# Reading a minibinder's interface with a GntR family regulator

The starting design is a 94-residue minibinder that rests its second and third helices, and the loop between them, against a DNA-binding GntR family transcriptional regulator from Streptosporangium.

Target: MIDFEGPRTVWEQVYEILRDRIVRGEYKVNHPIASQVQIVDEFGIARGTAEKIRKKLVQDGYVVTVSGRGTYVRPREDWNPQRSEEL

Starting design: SSLSDKQVKDLYFKIRKGKVTDIDELVVIKGFVDYYNEEDEDDDDIDNLADSAQRVLNKNKGNGYAKLKKKSKKFQKDMFDRFKKVIKEEKKKQ

Predicted complex (target, then binder):
Amino acid sequence: MIDFEGPRTVWEQVYEILRDRIVRGEYKVNHPIASQVQIVDEFGIARGTAEKIRKKLVQDGYVVTVSGRGTYVRPREDWNPQRSEEL
Amino acid sequence: SSLSDKQVKDLYFKIRKGKVTDIDELVVIKGFVDYYNEEDEDDDDIDNLADSAQRVLNKNKGNGYAKLKKKSKKFQKDMFDRFKKVIKEEKKKQ
């Protein structure tokens, strides 16, 4: 599943998996996605790269982080990965 | 106590291959990941090394390296910078 030796970064591969879970409705709108701890445990990546994934999901409009609550899937009209690629 | 430049380069490649079981090396790798997690590094190659290092640590959870004395923050930073230097040098060979 995750290719640690290939040309693509590991954390971008995990980002794509989590994004696909959101798009397919595995994580429901206005419900939480996996926490940082859960991402680290599931994928075995460094905590610092799990944070990068969260930030990119926020930038791409898929989620919002609510302090003290978690990271929640945003409404579908907010999903815009093209806009975040320019930042 | 200090690793030679050859030893650091060898360890870099061992981490990338996921083939580290030596407990002293695992302590060094733990220090690298701890330091990385505290820094806001924006470099894909460092990110990849950090994730490969975490994979090595995960494979060796029962090894007892967590009971060994932690390396100082200064040592962790030195190793972090030396891994960055190895990455930079390996990129020049392209």

On binder helix 2, Tyr36 and Asn37 meet the target's Ala46 to Thr49 stretch. On helix 3, Asp47 reaches target Trp11 and Lys52, while Asn48, Asp51 and Asn58 hydrogen-bond to the target's backbone. All structures here are predicted, and every effect is computed at their interface rather than measured.

## Asn37Asp

Q: What does Asn37Asp do in helix 2?

A: Predicted binding is essentially unchanged, so the starting design remains the baseline. Aspartate hydrogen-bonds to the backbone of target Arg47 and Gly48 and adds a salt bridge to Arg47, with no evident net benefit.

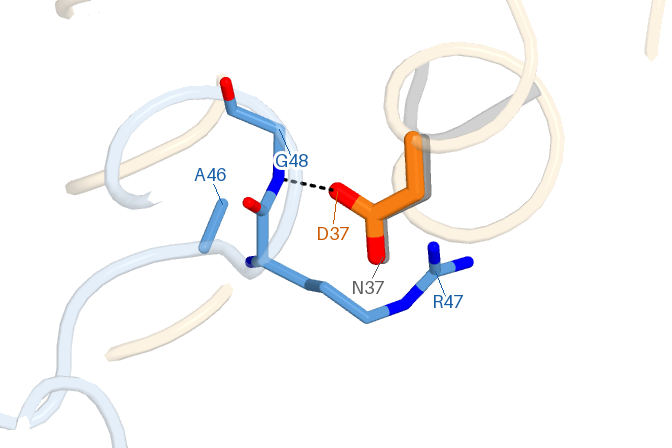
Asn37Asp is shown with the old side chain gray, the new one orange, and target Ala46, Arg47 and Gly48 blue. The close-ups each come from a single predicted structure, whose polar contacts are dashed; some don't hold up in repeat predictions, and the text doesn't count them.

## Ala50Ile and Asp51Trp

Q: How does helix 3 take Ala50Ile with Asp51Trp?

A: The variant ranks far worse and cannot be placed reliably on the target. Ala50 only grazes target Ala46, but Asp51 hydrogen-bonds to that residue's backbone and to target Thr49. Lost bonds or added bulk could be responsible.

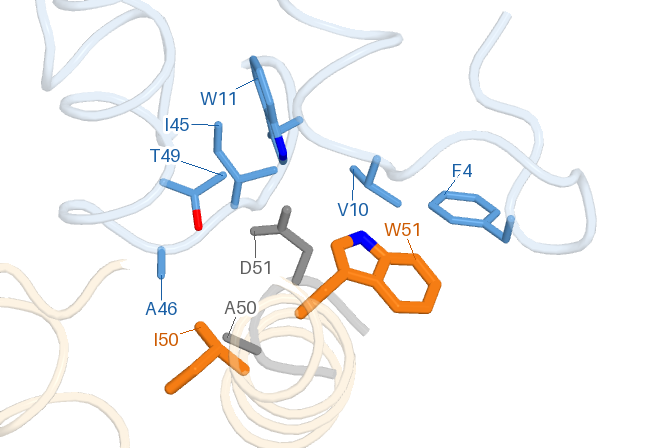
Asp51Trp and Ala50Ile appear with target Val10, Ile45, Ala46 and Thr49.

## Asp44Asn, Asp47Asn and Ala50Ser

Q: What follows from Asp44Asn, Asp47Asn and Ala50Ser in helix 3?

A: Computed binding goes down. Asn44 removes a like-charge pairing with target Glu12, and Ser50 remains peripheral, but Asn47 loses the hydrogen bond to target Trp11 and salt bridge to Lys52. Those losses may outweigh gains elsewhere.

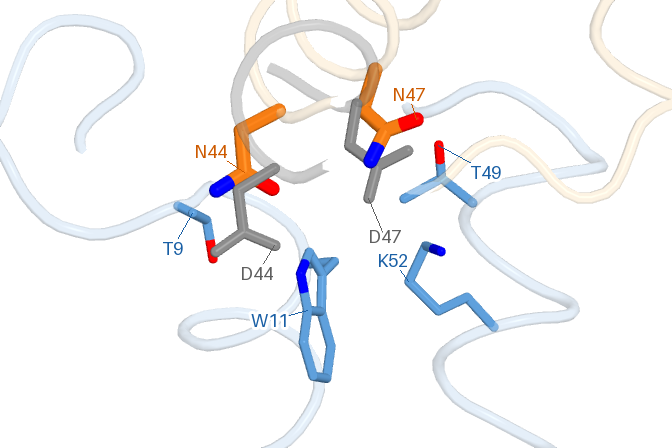
Asp47Asn and Asp44Asn are drawn with target Thr9, Trp11 and Lys52.

## Asp51Val

Q: What does Asp51Val do alone?

A: Predicted binding is far weaker, with no dependable placement. Valine might suit target Val10 and Ile45, which Asp51 touches, but its side chain cannot hydrogen-bond, suggesting that polar contacts matter here.

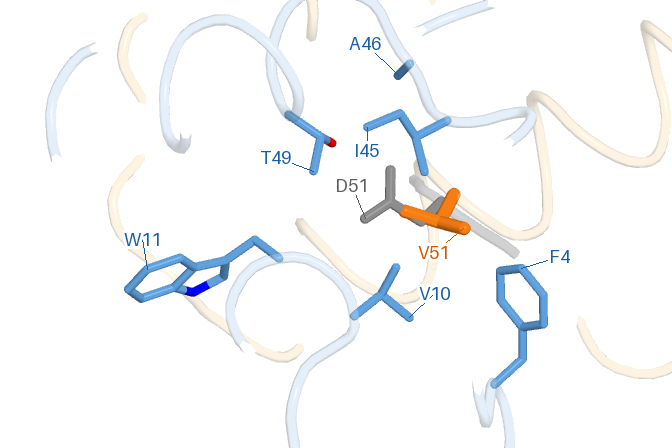
Asp51Val is shown with target Val10, Ile45, Ala46 and Thr49.

## Asn37Lys and Asn48Pro

Q: How do Asn37Lys and Asn48Pro fare together?

A: They underperform badly in silico, leaving the binding geometry uncertain. Both asparagines bond to target backbone, at Gly48 and Val10 respectively. Lysine may also repel target Arg47, and proline may distort helix 3.

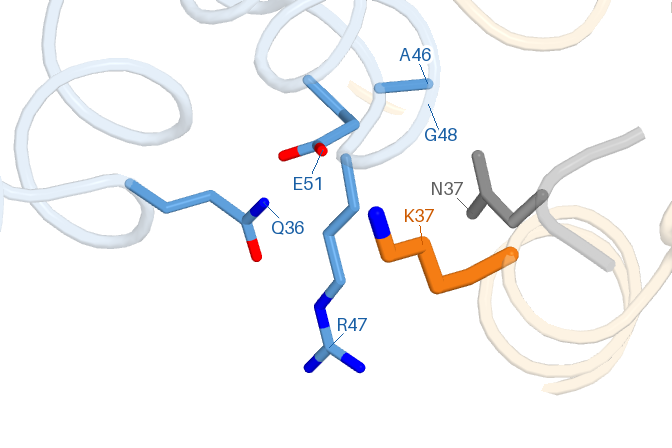
Asn37Lys appears with target Ala46, Arg47 and Gly48.

## Asp51Lys

Q: What happens when Asp51Lys reverses a charge?

A: Computed binding falls sharply, and no trustworthy complex emerges. Lysine's long, positive side chain cannot accept hydrogen bonds, so it probably cannot replace aspartate beside target Ala46 and Thr49.

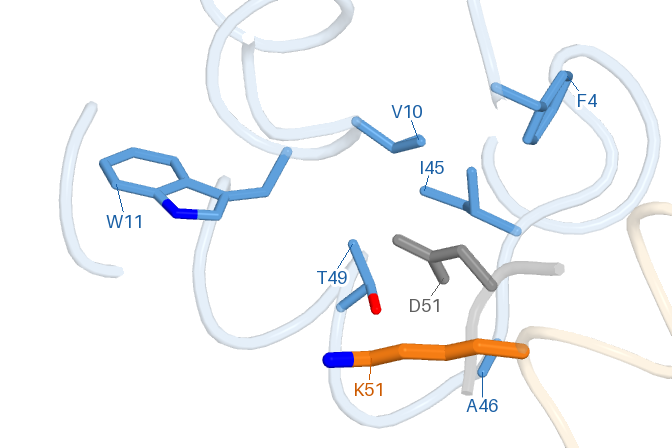
Asp51Lys is drawn with target Val10, Ala46 and Thr49.

## Tyr36Leu, Glu38Leu and Asp47Glu

Q: Where do Tyr36Leu, Glu38Leu and Asp47Glu leave the design?

A: It ranks far worse and has no reliable docking. The substitutions remove a ring lying against target Ala46, Gly48 and Thr49, remove an acid near Arg47, and lengthen the partner of Lys52. Their effects cannot be separated.

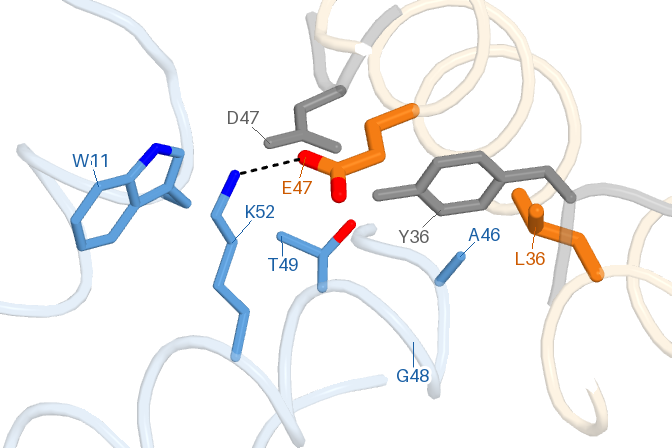
Asp47Glu and Tyr36Leu appear with target Trp11, Gly48, Thr49 and Lys52.

## Asp40Gln and Arg82Gln

Q: What comes of Asp40Gln in the loop and Arg82Gln in helix 4?

A: Predicted binding is stronger, and both enter the baseline. Gln40 rests against target Gly48, whereas aspartate has no steady contact. Binder position 82 makes none before or after. Glutamine's reach at 40 may help, but neither substitution is tested alone.

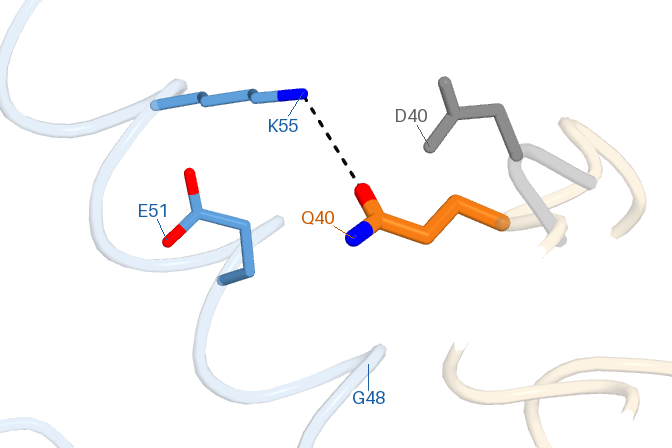
Asp40Gln is shown with target Gly48, Glu51 and Lys55.

## Asp47Ser

Q: How does Asp47Ser compare with this baseline?

A: It ranks better and is carried forward. Serine gives up contact with target Trp11 and trades the Lys52 salt bridge for a hydrogen bond. Binder Asp44 now hydrogen-bonds to target Trp11, binder Tyr36 to target Thr49, and binder Asp42's backbone to target Lys52. The smaller side chain may let its neighbors settle.

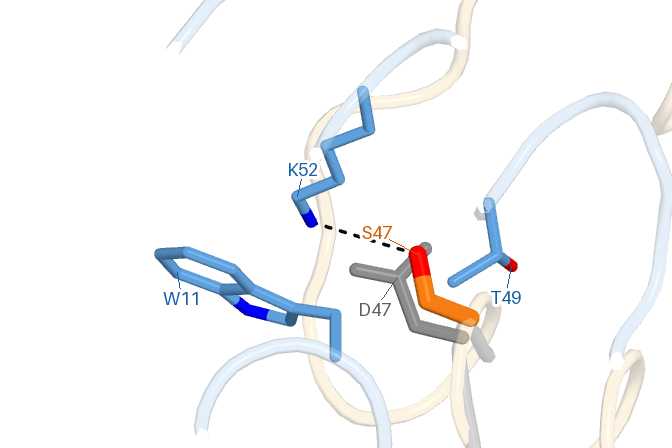
Asp47Ser is drawn with target Trp11, Thr49 and Lys52.

## Asp42Leu and Ser47Asp

Q: What if Asp42Leu accompanies Ser47Asp?

A: The pair is computed to be highly unfavorable. Asp47 regains its salt bridge to target Lys52, but Leu42 loses the loop's backbone bond to that lysine, and binder Arg55 loses a salt bridge to target Glu5.

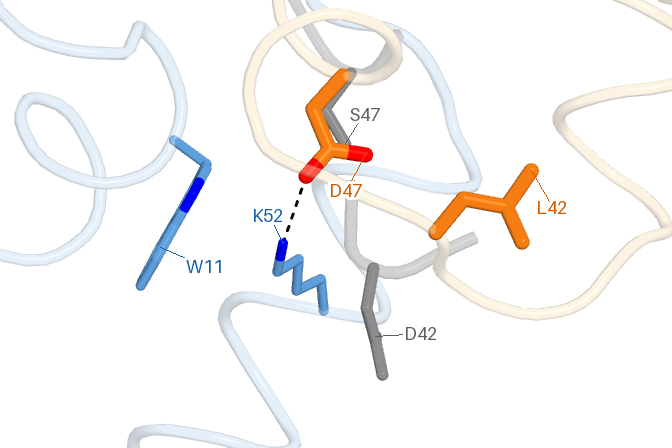
Ser47Asp and Asp42Leu appear with target Trp11 and Lys52.

## Asp42Pro

Q: How does the loop respond to Asp42Pro?

A: Computed binding holds about level, and the baseline stays. Proline keeps the backbone hydrogen bond to target Lys52, suggesting that the acidic side chain is dispensable.

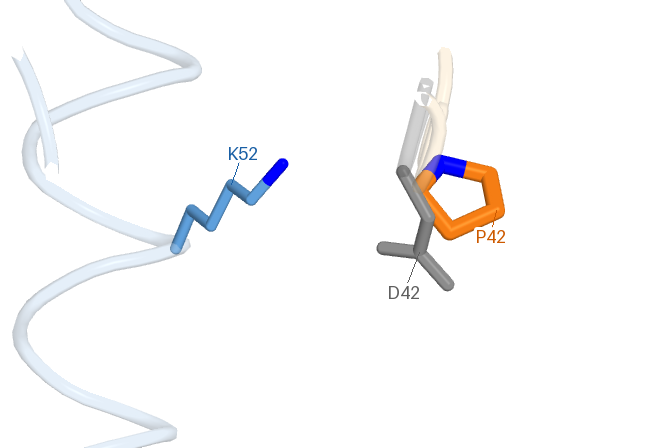
Asp42Pro is shown with target Lys52.

## Glu38Asp and Asp43Ala

Q: What do Glu38Asp in helix 2 and Asp43Ala in the loop do?

A: The variant ranks about the same and is not kept. Either acid at 38 forms a salt bridge with target Arg47, and either residue at 43 only brushes target Lys52.

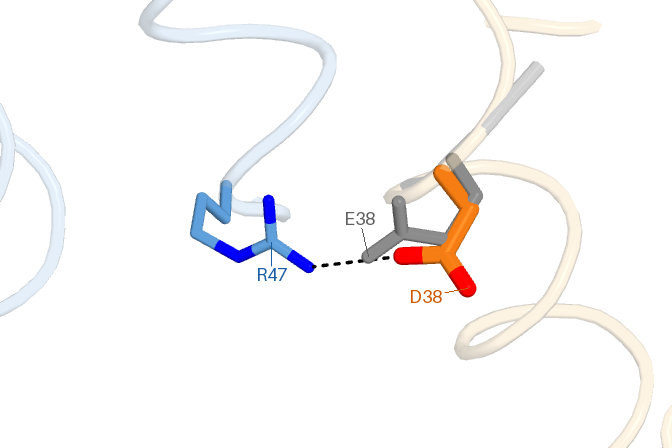
Glu38Asp is drawn with target Arg47.

## Asn37Arg, Glu41Tyr and Arg55His

Q: How do Asn37Arg, Glu41Tyr and Arg55His perform?

A: Predicted binding is much weaker, with no convincing placement. In the baseline, Asn37 bonds to target backbone, Glu41 is marginal, and Arg55 meets target Phe4 and Glu5. Positive charge near target Arg47 is one possible cause.

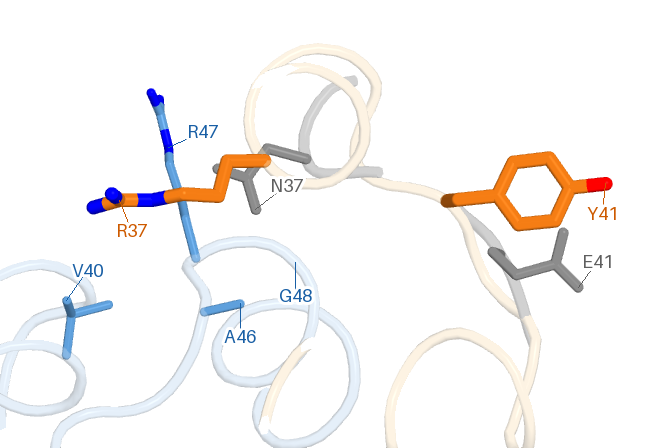
Asn37Arg and Glu41Tyr appear with target Ala46, Arg47 and Gly48.

## Lys14Arg, Asp42Pro and Leu68Lys

Q: What happens when Lys14Arg and Leu68Lys join Asp42Pro?

A: The variant outperforms the baseline in silico, and all three are kept. Pro42 retains the backbone bond to target Lys52, binder Ser47 now touches that lysine without hydrogen bonding, and binder Gln40 bonds to target Lys55 through its own backbone instead of its side chain. Neither Arg14 in helix 1 nor Lys68 in a loop makes steady target contact, and proline alone is neutral, so the contacts leave the gain unexplained.

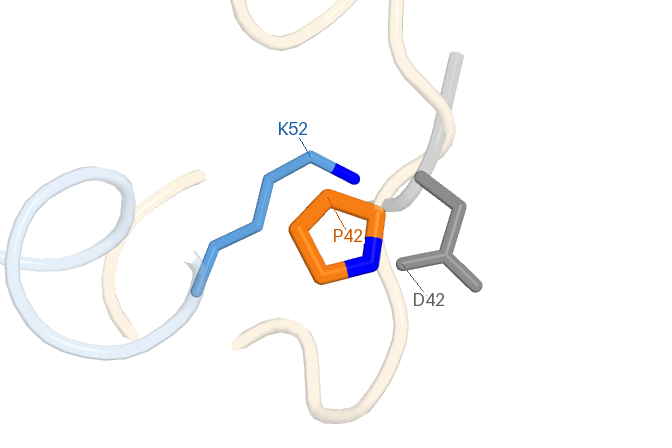
Asp42Pro appears with target Lys52.

## Asn37Thr and Asn48Tyr

Q: What is the effect of Asn37Thr with Asn48Tyr?

A: Computed binding drops steeply. Thr37 keeps the bond to the target's backbone at Gly48 but loses the one at Arg47. Tyr48 gives up target Thr9 and the Val10 backbone bond, only skimming Phe4 and Glu5. The lost bonds plausibly contribute.

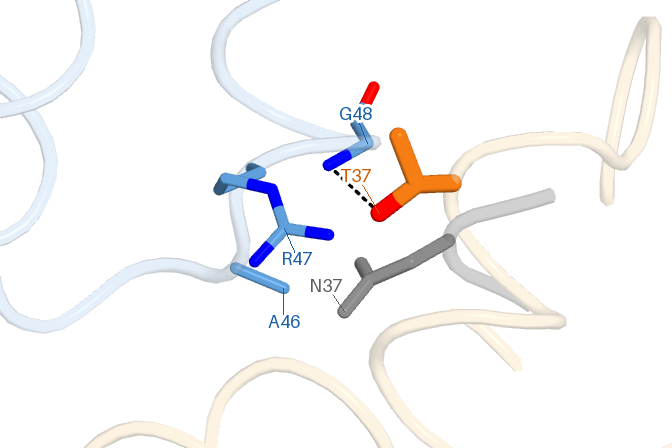
Asn37Thr is shown with target Ala46, Arg47 and Gly48.

## Asp44Tyr

Q: How does Asp44Tyr fare in helix 3?

A: It ranks far worse. Tyrosine still lies against target Trp11 but loses the salt bridge that Asp44 makes with target Lys52 in this baseline. Charge appears more useful here than aromatic surface.

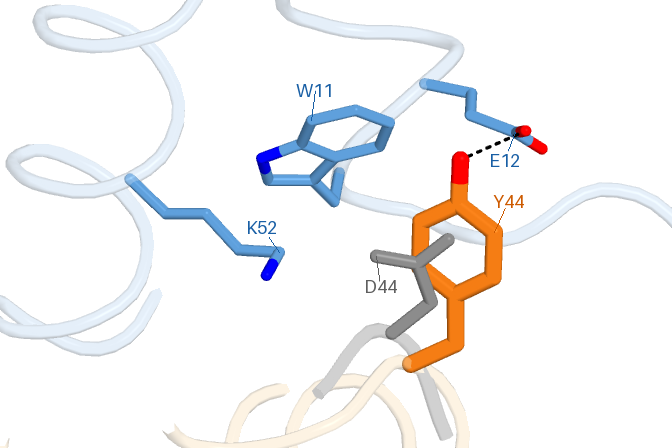
Asp44Tyr is drawn with target Trp11, Glu12 and Lys52.

## Val33Met and Gln40Asp

Q: What results from Val33Met in helix 2 with Gln40Asp?

A: The pair is computed to be very unfavorable, and its position on the target is uncertain. In the baseline, Val33 scarcely reaches target Ala46, while Gln40's backbone bonds to target Lys55. Crowding or a shifted loop could be the cause.

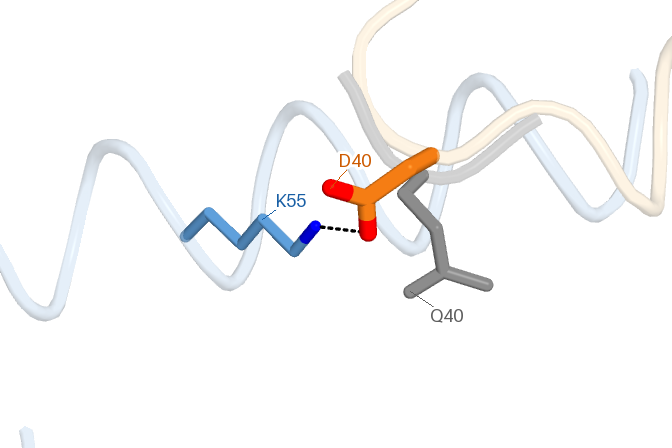
Gln40Asp appears with target Lys55.

## What this target wants

The best design carries Lys14Arg, Asp40Gln, Asp42Pro, Asp47Ser, Leu68Lys and Arg82Gln. It ranks far better than the start and has a confidently predicted interface.

Its sequence: SSLSDKQVKDLYFRIRKGKVTDIDELVVIKGFVDYYNEEQEPDDDISNLADSAQRVLNKNKGNGYAKKKKKSKKFQKDMFDQFKKVIKEEKKKQ

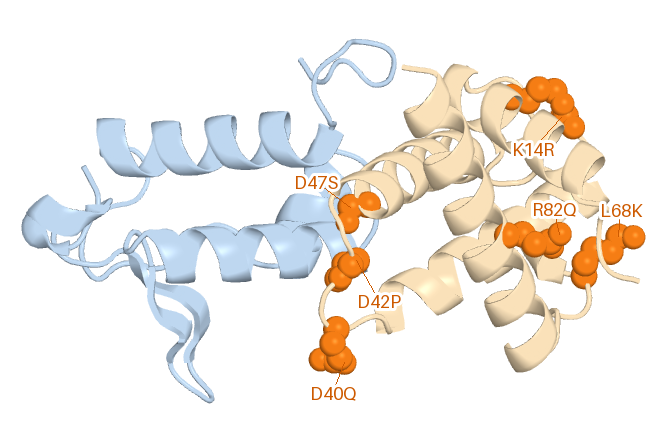
The whole complex shows the target in pale blue and the binder in pale orange, with side chains that differ from the start as orange spheres.

The predictions favor short polar side chains that bond to the target's backbone: binder Asp51 at target Ala46, binder Asn48 at target Val10, and asparagine or aspartate at binder position 37 for target Arg47 and Gly48. The evidence is clearest for Asp51, where even single substitutions leave no reliable complex.

Around target Lys52, they favor an acidic Asp44, a small Ser47 and a binder loop that offers its backbone, with Gln40 and either proline or aspartate at 42. Either acid at binder position 38 suits target Arg47. Binder Tyr36, Gln54, Arg55 and Asn58 complete the modelled interface, though none is tested alone.

The predictions disfavor hydrophobic or positive side chains at binder position 51 and tyrosine at 44. Judging only from combined substitutions, they also argue against positive charge at 37, proline or tyrosine at 48, and leucine at 42.